# A minibinder interface with a SnoaL-like polyketide cyclase

A loop aspartate, flanked by a proline and an arginine, marked one edge of this site on a SnoaL-like polyketide cyclase from Actinomycetes. All structures and binding effects described here came from computational prediction, with no laboratory measurement.

Target sequence: MQTERNKLLYRRWIEEMWHADPANMDQLAAELAAPGFVAHWPDREARGPEALAEMVRRGVSMFTDVKVAVEVGPLADGDLVSGRWVFRGSYNGELPGAPVAAGTEVVFAGIDVMRCADGKFVEYWVSSDGLEFMKQLGFTPKP

Starting binder, 65 residues: MLSEKVKRLLERASRVIDAMKNGDKGKVSDEEIAEVFEQLLGAAFFSDDKEELRALLEFIRKLVE

In silico complex, binder last:
């Protein structure tokens, strides 16, 4: 059924793509996303399957260990699939000006939505807990 | 070197921060503060330049301070 296939595609995005060997990320992105894929970031739109690969590479680059899991869902209706995910990582110490030490555990969550067509992602939106992320890296002000 | 896109974003962020701290005639909405925060995060996430990344992270810190 189309919605069940979309849920499986979403689980590959969260559970396979985010844990892939960096050498396989471009291949996986092309398997998951259509050539016309569009990702809507707060500051830009990114196009093509390489947008997924770039997101994952940048997301993991700040950590020595990363685990991402579906916390709620995925939920699918029509051509849309969505889930609430949790990201866990061990900070690698490389962000300029971050006051916390390498090895600090970071946990934050978000919700994303994928539009699907013909067994591939064609459009992407995400909202993540950016304030919680920055708080755990020590960038928030004291109470 | 900061890109032109980032320079414009930091200028906007600076105006929002000043308005928040002074509480004066440049009153800013919660929506604009949230939008600027999300744009700073996005720009930082995609930055390839350490100078640029440092500036973006510093403005994030100021905005949430």
């Amino acid at each position: 059924m189309q919605t069940e296939r979309n849920k499986l595609l979403y689980r590959r995005w969260i559970e396979e793509m985010w844990h892939a060997d960096p050498a396989n990320m471009d291949q996986l992105a092309a398997e998951l996303a259509a050539p016309g894929f569009v990702a809507h970031w707060p500051d830009r739109e990114a196009r093509g399957p390489e947008a997924l690969a770039e997101m994952v590479r940048r997301g993991v680059s700040m950590f020595t260990d990363v685990k991402v899991a579906v916390e709620v869902g995925p939920l699918a209706d029509g051509d849309l699939v969505s889930g609430r995910w949790v990201f866990r990582g061990s900070y690698n110490g490389e962000l300029p000006g971050a006051p916390v030490a390498a090895g600090t555990e970071v946990v934050f969550a978000g919700i994303d939505v994928m539009r699907c067509a013909d067994g591939k992602f064609v459009e992407y939106w995400v909202s993540s807990d950016g304030l919680e992320f920055m708080k755990q890296l020590g960038f928030t002000p004291k109470p | 070197m900061l890109s032109e896109k980032v320079k414009r974003l930091l200028e906007r962020a600076s105006r929002v921060i000043d308005a928040m701290k002074n509480g004066d005639k440049g009153k800013v909405s919660d929506e604009e503060i949230a939008e600027v925060f999300e744009q700073l995060l996005g720009a930082a996430f995609f930055s390839d330049d350490k100078e640029e990344l440092r500036a973006l992270l510093e403005f994030i810190r100021k905005l949430v301070e």

The binder's second helix ran past that aspartate, target Asp43, while its third lay against target Leu95, Pro96 and Phe139. Every replacement was made in the binder, and each variant was compared with the parent sequence, the best design up to that point.

## The second and third helices

The first variant, with methionine in place of Gln39, isoleucine in place of Phe45 and glutamine in place of Glu65, ranked far lower. Gln39 had hydrogen-bonded to the backbone of target Pro42, Phe45 had lain against target Met55, Arg58, Gly59 and Met62, and Glu65 had touched target Pro141. The new complex was too uncertain to interpret, and no single replacement could be blamed.

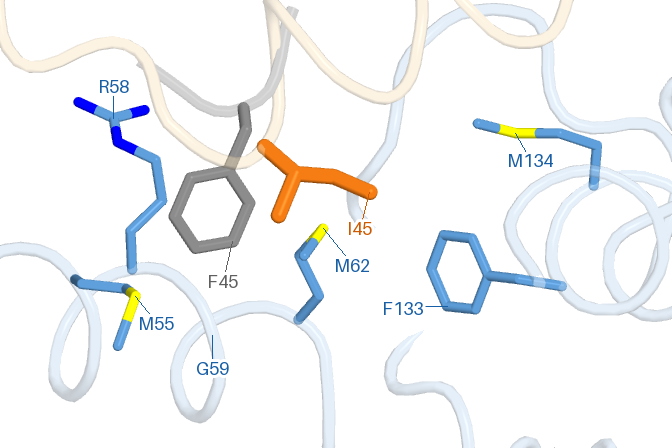
Isoleucine (orange) in place of Phe45 (gray), with target Met55, Arg58 and Met62 in blue. The close-ups each come from a single predicted structure, whose polar contacts are dashed; the description keeps to bonds found in a majority of the models.

Serine in place of Gly42 was expected to reduce affinity. The glycine had only grazed target Asp43, and without a dependable model of the variant, contacts offered no explanation.

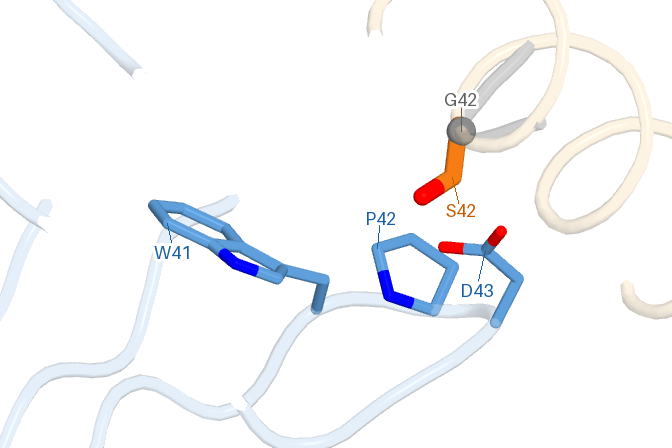
Serine in place of Gly42, overlaid on the parent pose by target Pro42 and Asp43.

Lysine in place of Leu53 left the ranking about level. It kept the contact with target Pro96, presumably through its hydrocarbon stem, but brought a positive charge near target Arg58. Leucine was retained.

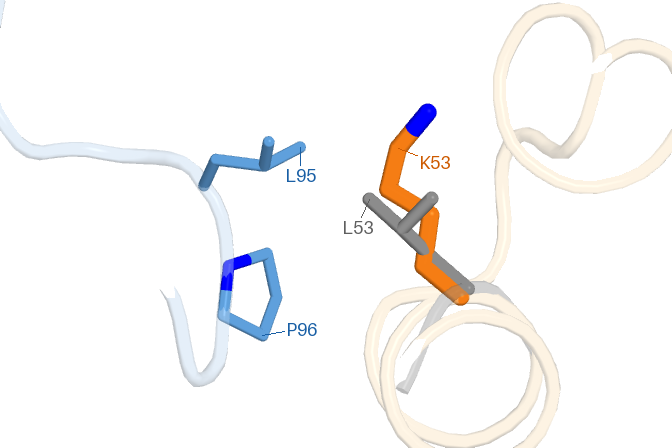
Lysine in place of Leu53, beside target Leu95 and Pro96.

With histidine in place of Val64, the design ranked lower. Valine had rested on target Leu131 and Thr140. The variant could not be placed reliably, but a polar ring may have suited that patch less well.

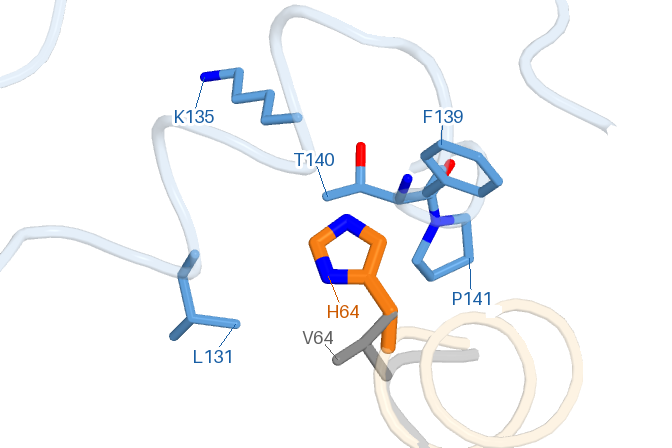
Histidine in place of Val64, overlaid on the parent pose by target Leu131 and Thr140.

Aspartate in place of Phe46 was expected to reduce affinity greatly. The phenylalanine had contacted target Trp41, Arg44, Glu54 and Arg58. No clear binding mode emerged, probably because a short carboxylate could not supply the ring's broad packing surface.

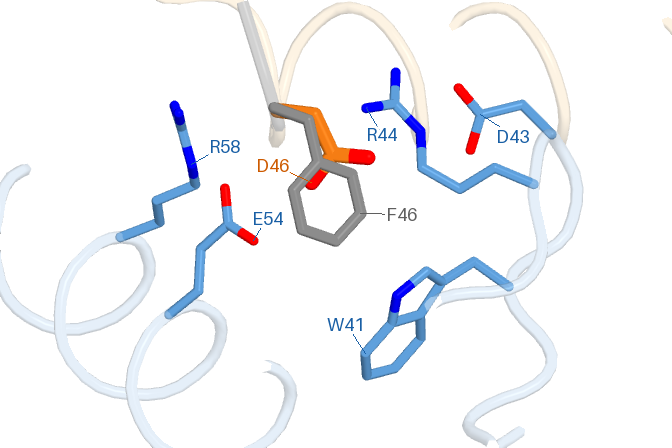
Aspartate in place of Phe46, overlaid on the parent pose by target Trp41 and Arg44.

Asparagine in place of Phe37, valine in place of Phe45 and methionine in place of Arg54 together ranked lower. The original residues had covered, respectively, target Gly130 and Leu131, the target's Met55 helix, and target Pro96. Losing two rings may have mattered, though the new arrangement was uncertain.

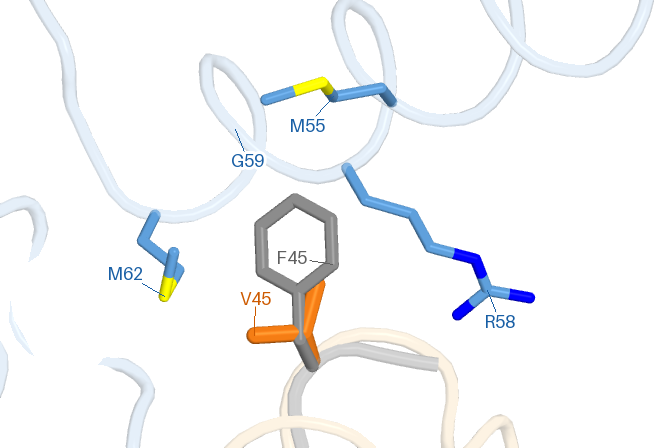
Valine in place of Phe45, overlaid on the parent pose by target Met55 and Met62.

Valine in place of Glu65 ranked lower. The terminal glutamate had leaned on target Pro141 without forming a salt bridge. The variant gave no trustworthy complex, leaving the cause open.

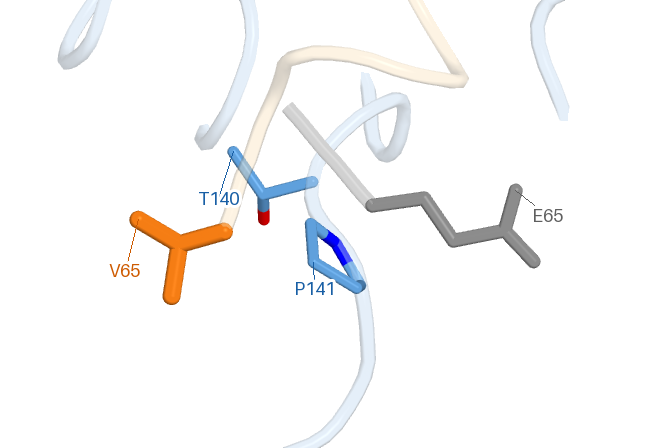
Valine in place of Glu65, overlaid on the parent pose by target Thr140 and Pro141.

Pairing tyrosine in place of Gln39 with glutamate in place of Phe45 was expected to reduce affinity sharply. The binder's position became uncertain. A charge between target Met55 and Met62 was plausibly costly, but so was losing the glutamine's hydrogen bond to target Pro42.

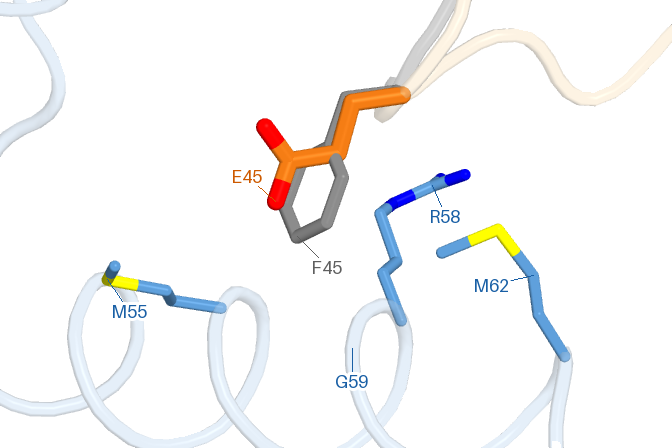
Glutamate in place of Phe45, overlaid on the parent pose by target Met55 and Met62.

Leucine in place of Val64 was expected to enhance affinity and entered the parent sequence. It met the same target residues, Leu131 and Thr140, and its longer nonpolar side chain probably fitted them more closely. Binder Phe37 also gained contact with target Met134.

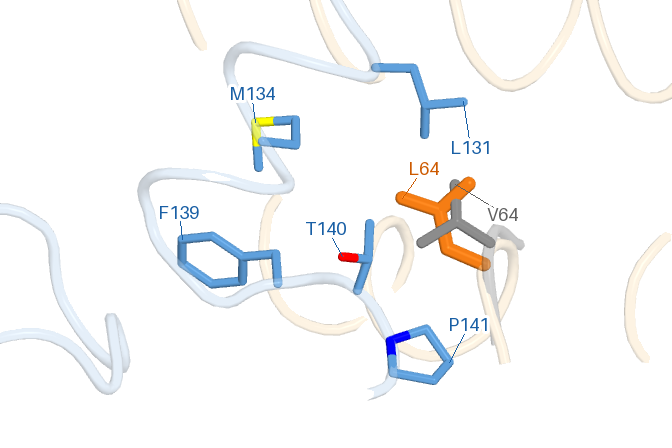
Leucine in place of Val64, near target Leu131, Phe139 and Thr140.

A variant with leucine in place of Gly42, lysine in place of Arg61 and aspartate in place of Glu65 ranked far lower. Arg61 had hydrogen-bonded to the backbone of target Gly97 and touched target Phe139, whereas neither Lys61 nor Asp65 held a steady contact. The binder shifted, perhaps to accommodate Leu42, which took over target Gly130 and Leu131 from binder Phe37.

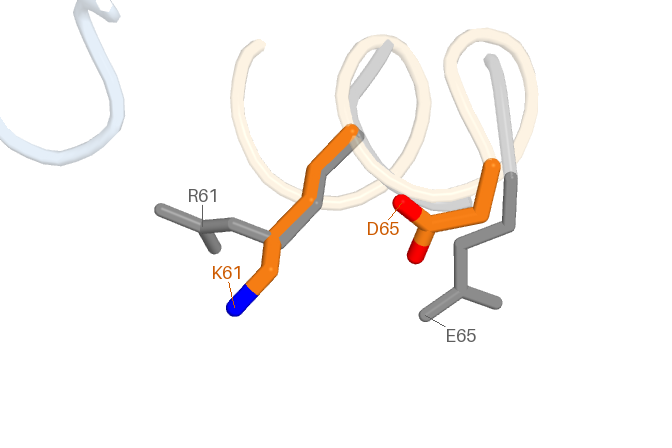
Lysine in place of Arg61 and aspartate in place of Glu65, with the parent overlaid on the new pose.

## The target's Asp43 loop

Methionine in place of Gln39, combined with serine in place of Gly42, ranked higher, and both were carried forward. Met39 traded the glutamine's hydrogen bond for packing against target Pro42, while Ser42 hydrogen-bonded to target Asp43. Since serine alone had ranked lower, its effect apparently depended on binder Met39, Leu64 or both.

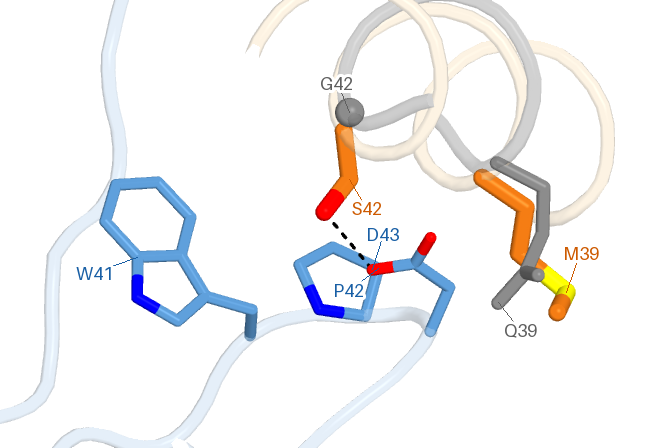
Serine in place of Gly42 and methionine in place of Gln39, by target Pro42 and Asp43.

Isoleucine in place of Ala43 was expected to reduce affinity substantially. The alanine's backbone hydrogen bond to target Asp43 gave way to simple packing, and binder Phe45 lost its backbone bond to target Arg58. The branched side chain may have pushed the helix out of position.

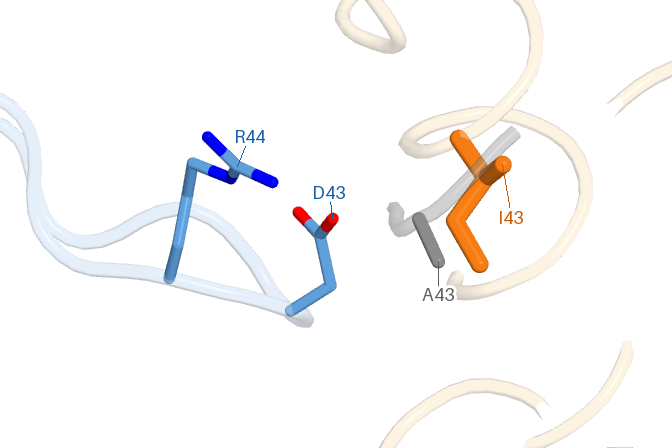
Isoleucine in place of Ala43, beside target Asp43 and Arg44.

## Around target Pro96

Alanine in place of Val6, arginine in place of Lys50 and histidine in place of Phe59 ranked higher together, giving the next parent sequence. Positions 6 and 59 had no lasting target contact before or after, and position 50 went from brushing target Pro96 to sitting near the like-charged target Arg58. These contacts did not explain the gain. A shift of the binder may have helped, bringing its Met20 and Lys21 onto target Pro141.

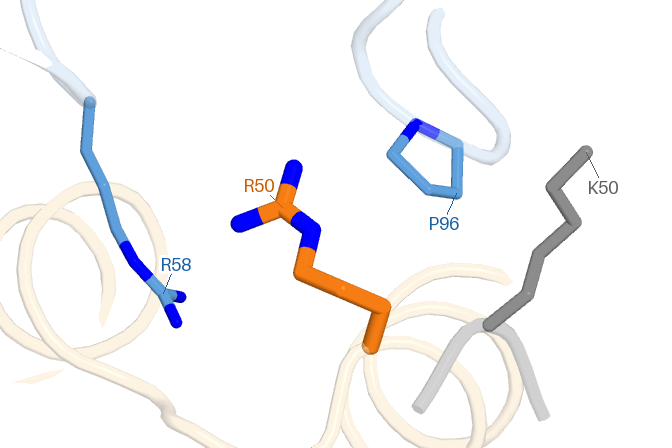
Arginine in place of Lys50, near target Arg58 and Pro96.

On this parent sequence, lysine in place of Leu53 ranked lower. Leucine had just skimmed target Leu95, whereas lysine settled on target Pro96, and binder Met20 and Lys21 left target Pro141. The previously neutral replacement may have disturbed the shifted arrangement.

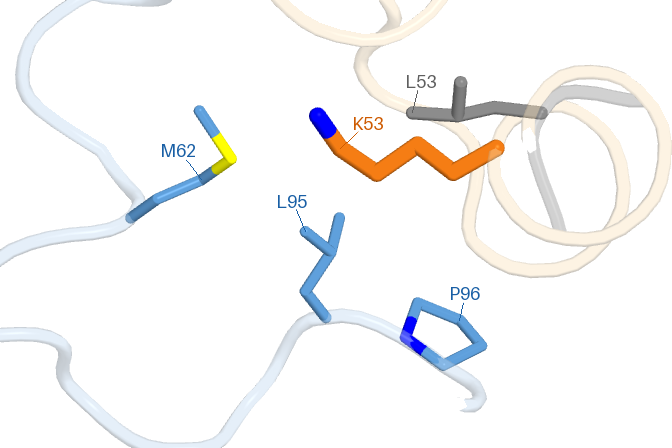
Lysine in place of Leu53, with target Met62, Leu95 and Pro96.

## The target's aromatic surface

Isoleucine in place of Phe45 with glutamine in place of Glu65 was expected to leave affinity about unchanged, and neither was kept. Phe45 had by then reached target Trp18, Gly59, Met62 and Phe133. Isoleucine contacted only target Arg58, and Gln65 grazed target Lys142. A salt bridge from binder Lys5 to target Asp43 may have helped compensate.

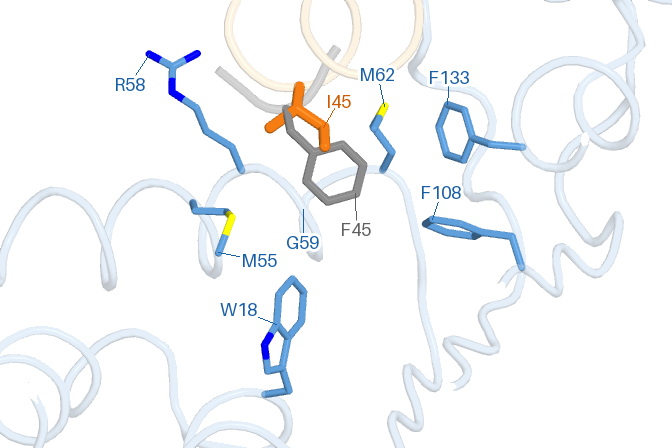
Isoleucine in place of Phe45, among target Trp18, Arg58 and Phe133.

Lysine in place of Leu41 ranked about the same and was not adopted. It preserved contacts with target Phe108, Gly130 and Phe133, reached target Met134 and hydrogen-bonded to target Ser128, possibly offsetting the cost of a charge in nonpolar surroundings.

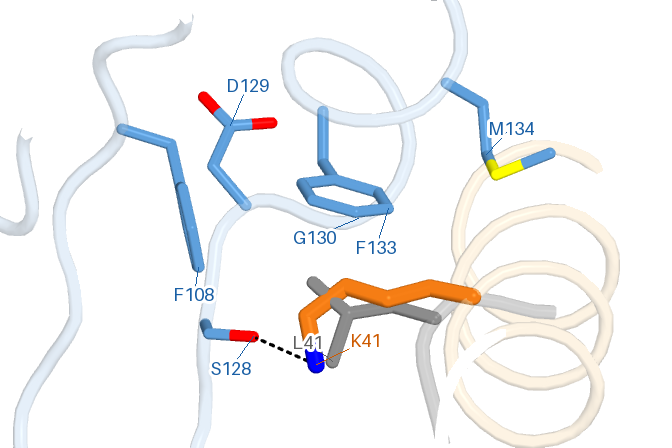
Lysine in place of Leu41, near target Phe108, Ser128 and Phe133.

Tryptophan in place of Met20, glycine in place of Leu40 and tryptophan in place of Phe45 ranked far lower as a set. Trp20 stayed on target Pro141 and Trp45 added target Phe87 and Phe108, but Gly40 nearly lost the leucine's contact with target Met134. Glycine may have destabilized the helix, or the larger rings may have displaced it.

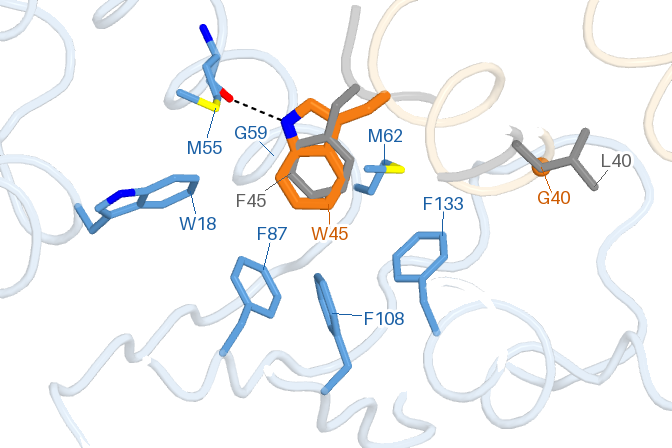
Tryptophan in place of Phe45 and glycine in place of Leu40, with target Trp18, Phe87 and Phe108.

Proline in place of Phe46 was expected to reduce affinity severely. Phe46 had nestled against target Trp41, Arg44 and Met55, with a backbone hydrogen bond to that arginine. No reliable complex was predicted, probably because proline removed the ring and perhaps also distorted the helix.

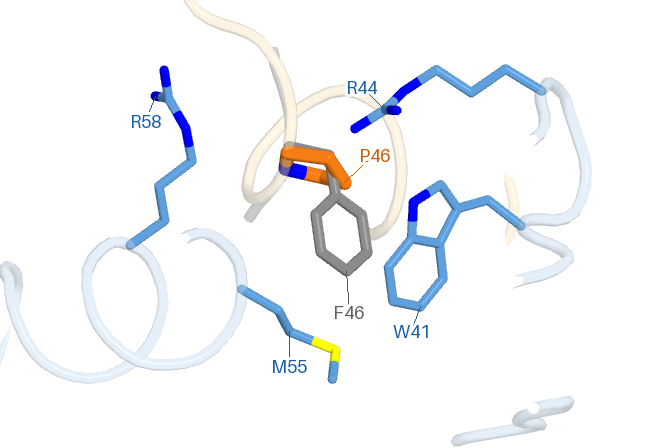
Proline in place of Phe46, overlaid on the parent pose by target Trp41 and Arg44.

## The whole interface

The best design ranked far higher than the start and carried Ala6, Met39, Ser42, Arg50, His59 and Leu64.

Final binder: MLSEKAKRLLERASRVIDAMKNGDKGKVSDEEIAEVFEMLLSAAFFSDDREELRALLEHIRKLLE

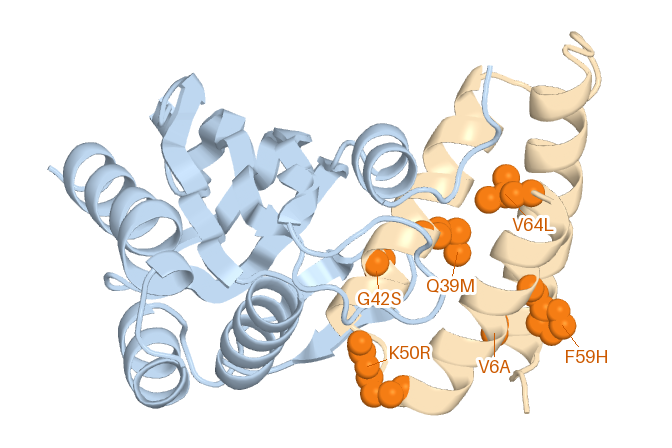
The final complex, with the target pale blue, the binder pale orange and changed side chains as orange spheres.

The predictions favored a largely nonpolar face on the binder's second helix, with Phe37 on target Leu131 and Met134, Leu41 on target Phe108, Phe45 near target Trp18, and Phe46 against target Trp41. The case for an aromatic ring was strongest at position 46, where aspartate and proline each ranked far lower. Position 45 tolerated isoleucine in one combination, and position 41 accepted lysine.

Beside target Asp43, the predictions preferred a small alanine at binder position 43 and a hydrogen-bonding Ser42 accompanied by Met39. On the third helix, Leu57, Ile60, Arg61 and Leu64 gathered around target Phe139, with leucine preferred at 64. The predictions argued against isoleucine at 43, histidine at 64, valine at 65 and, once the binder had shifted, lysine at 53.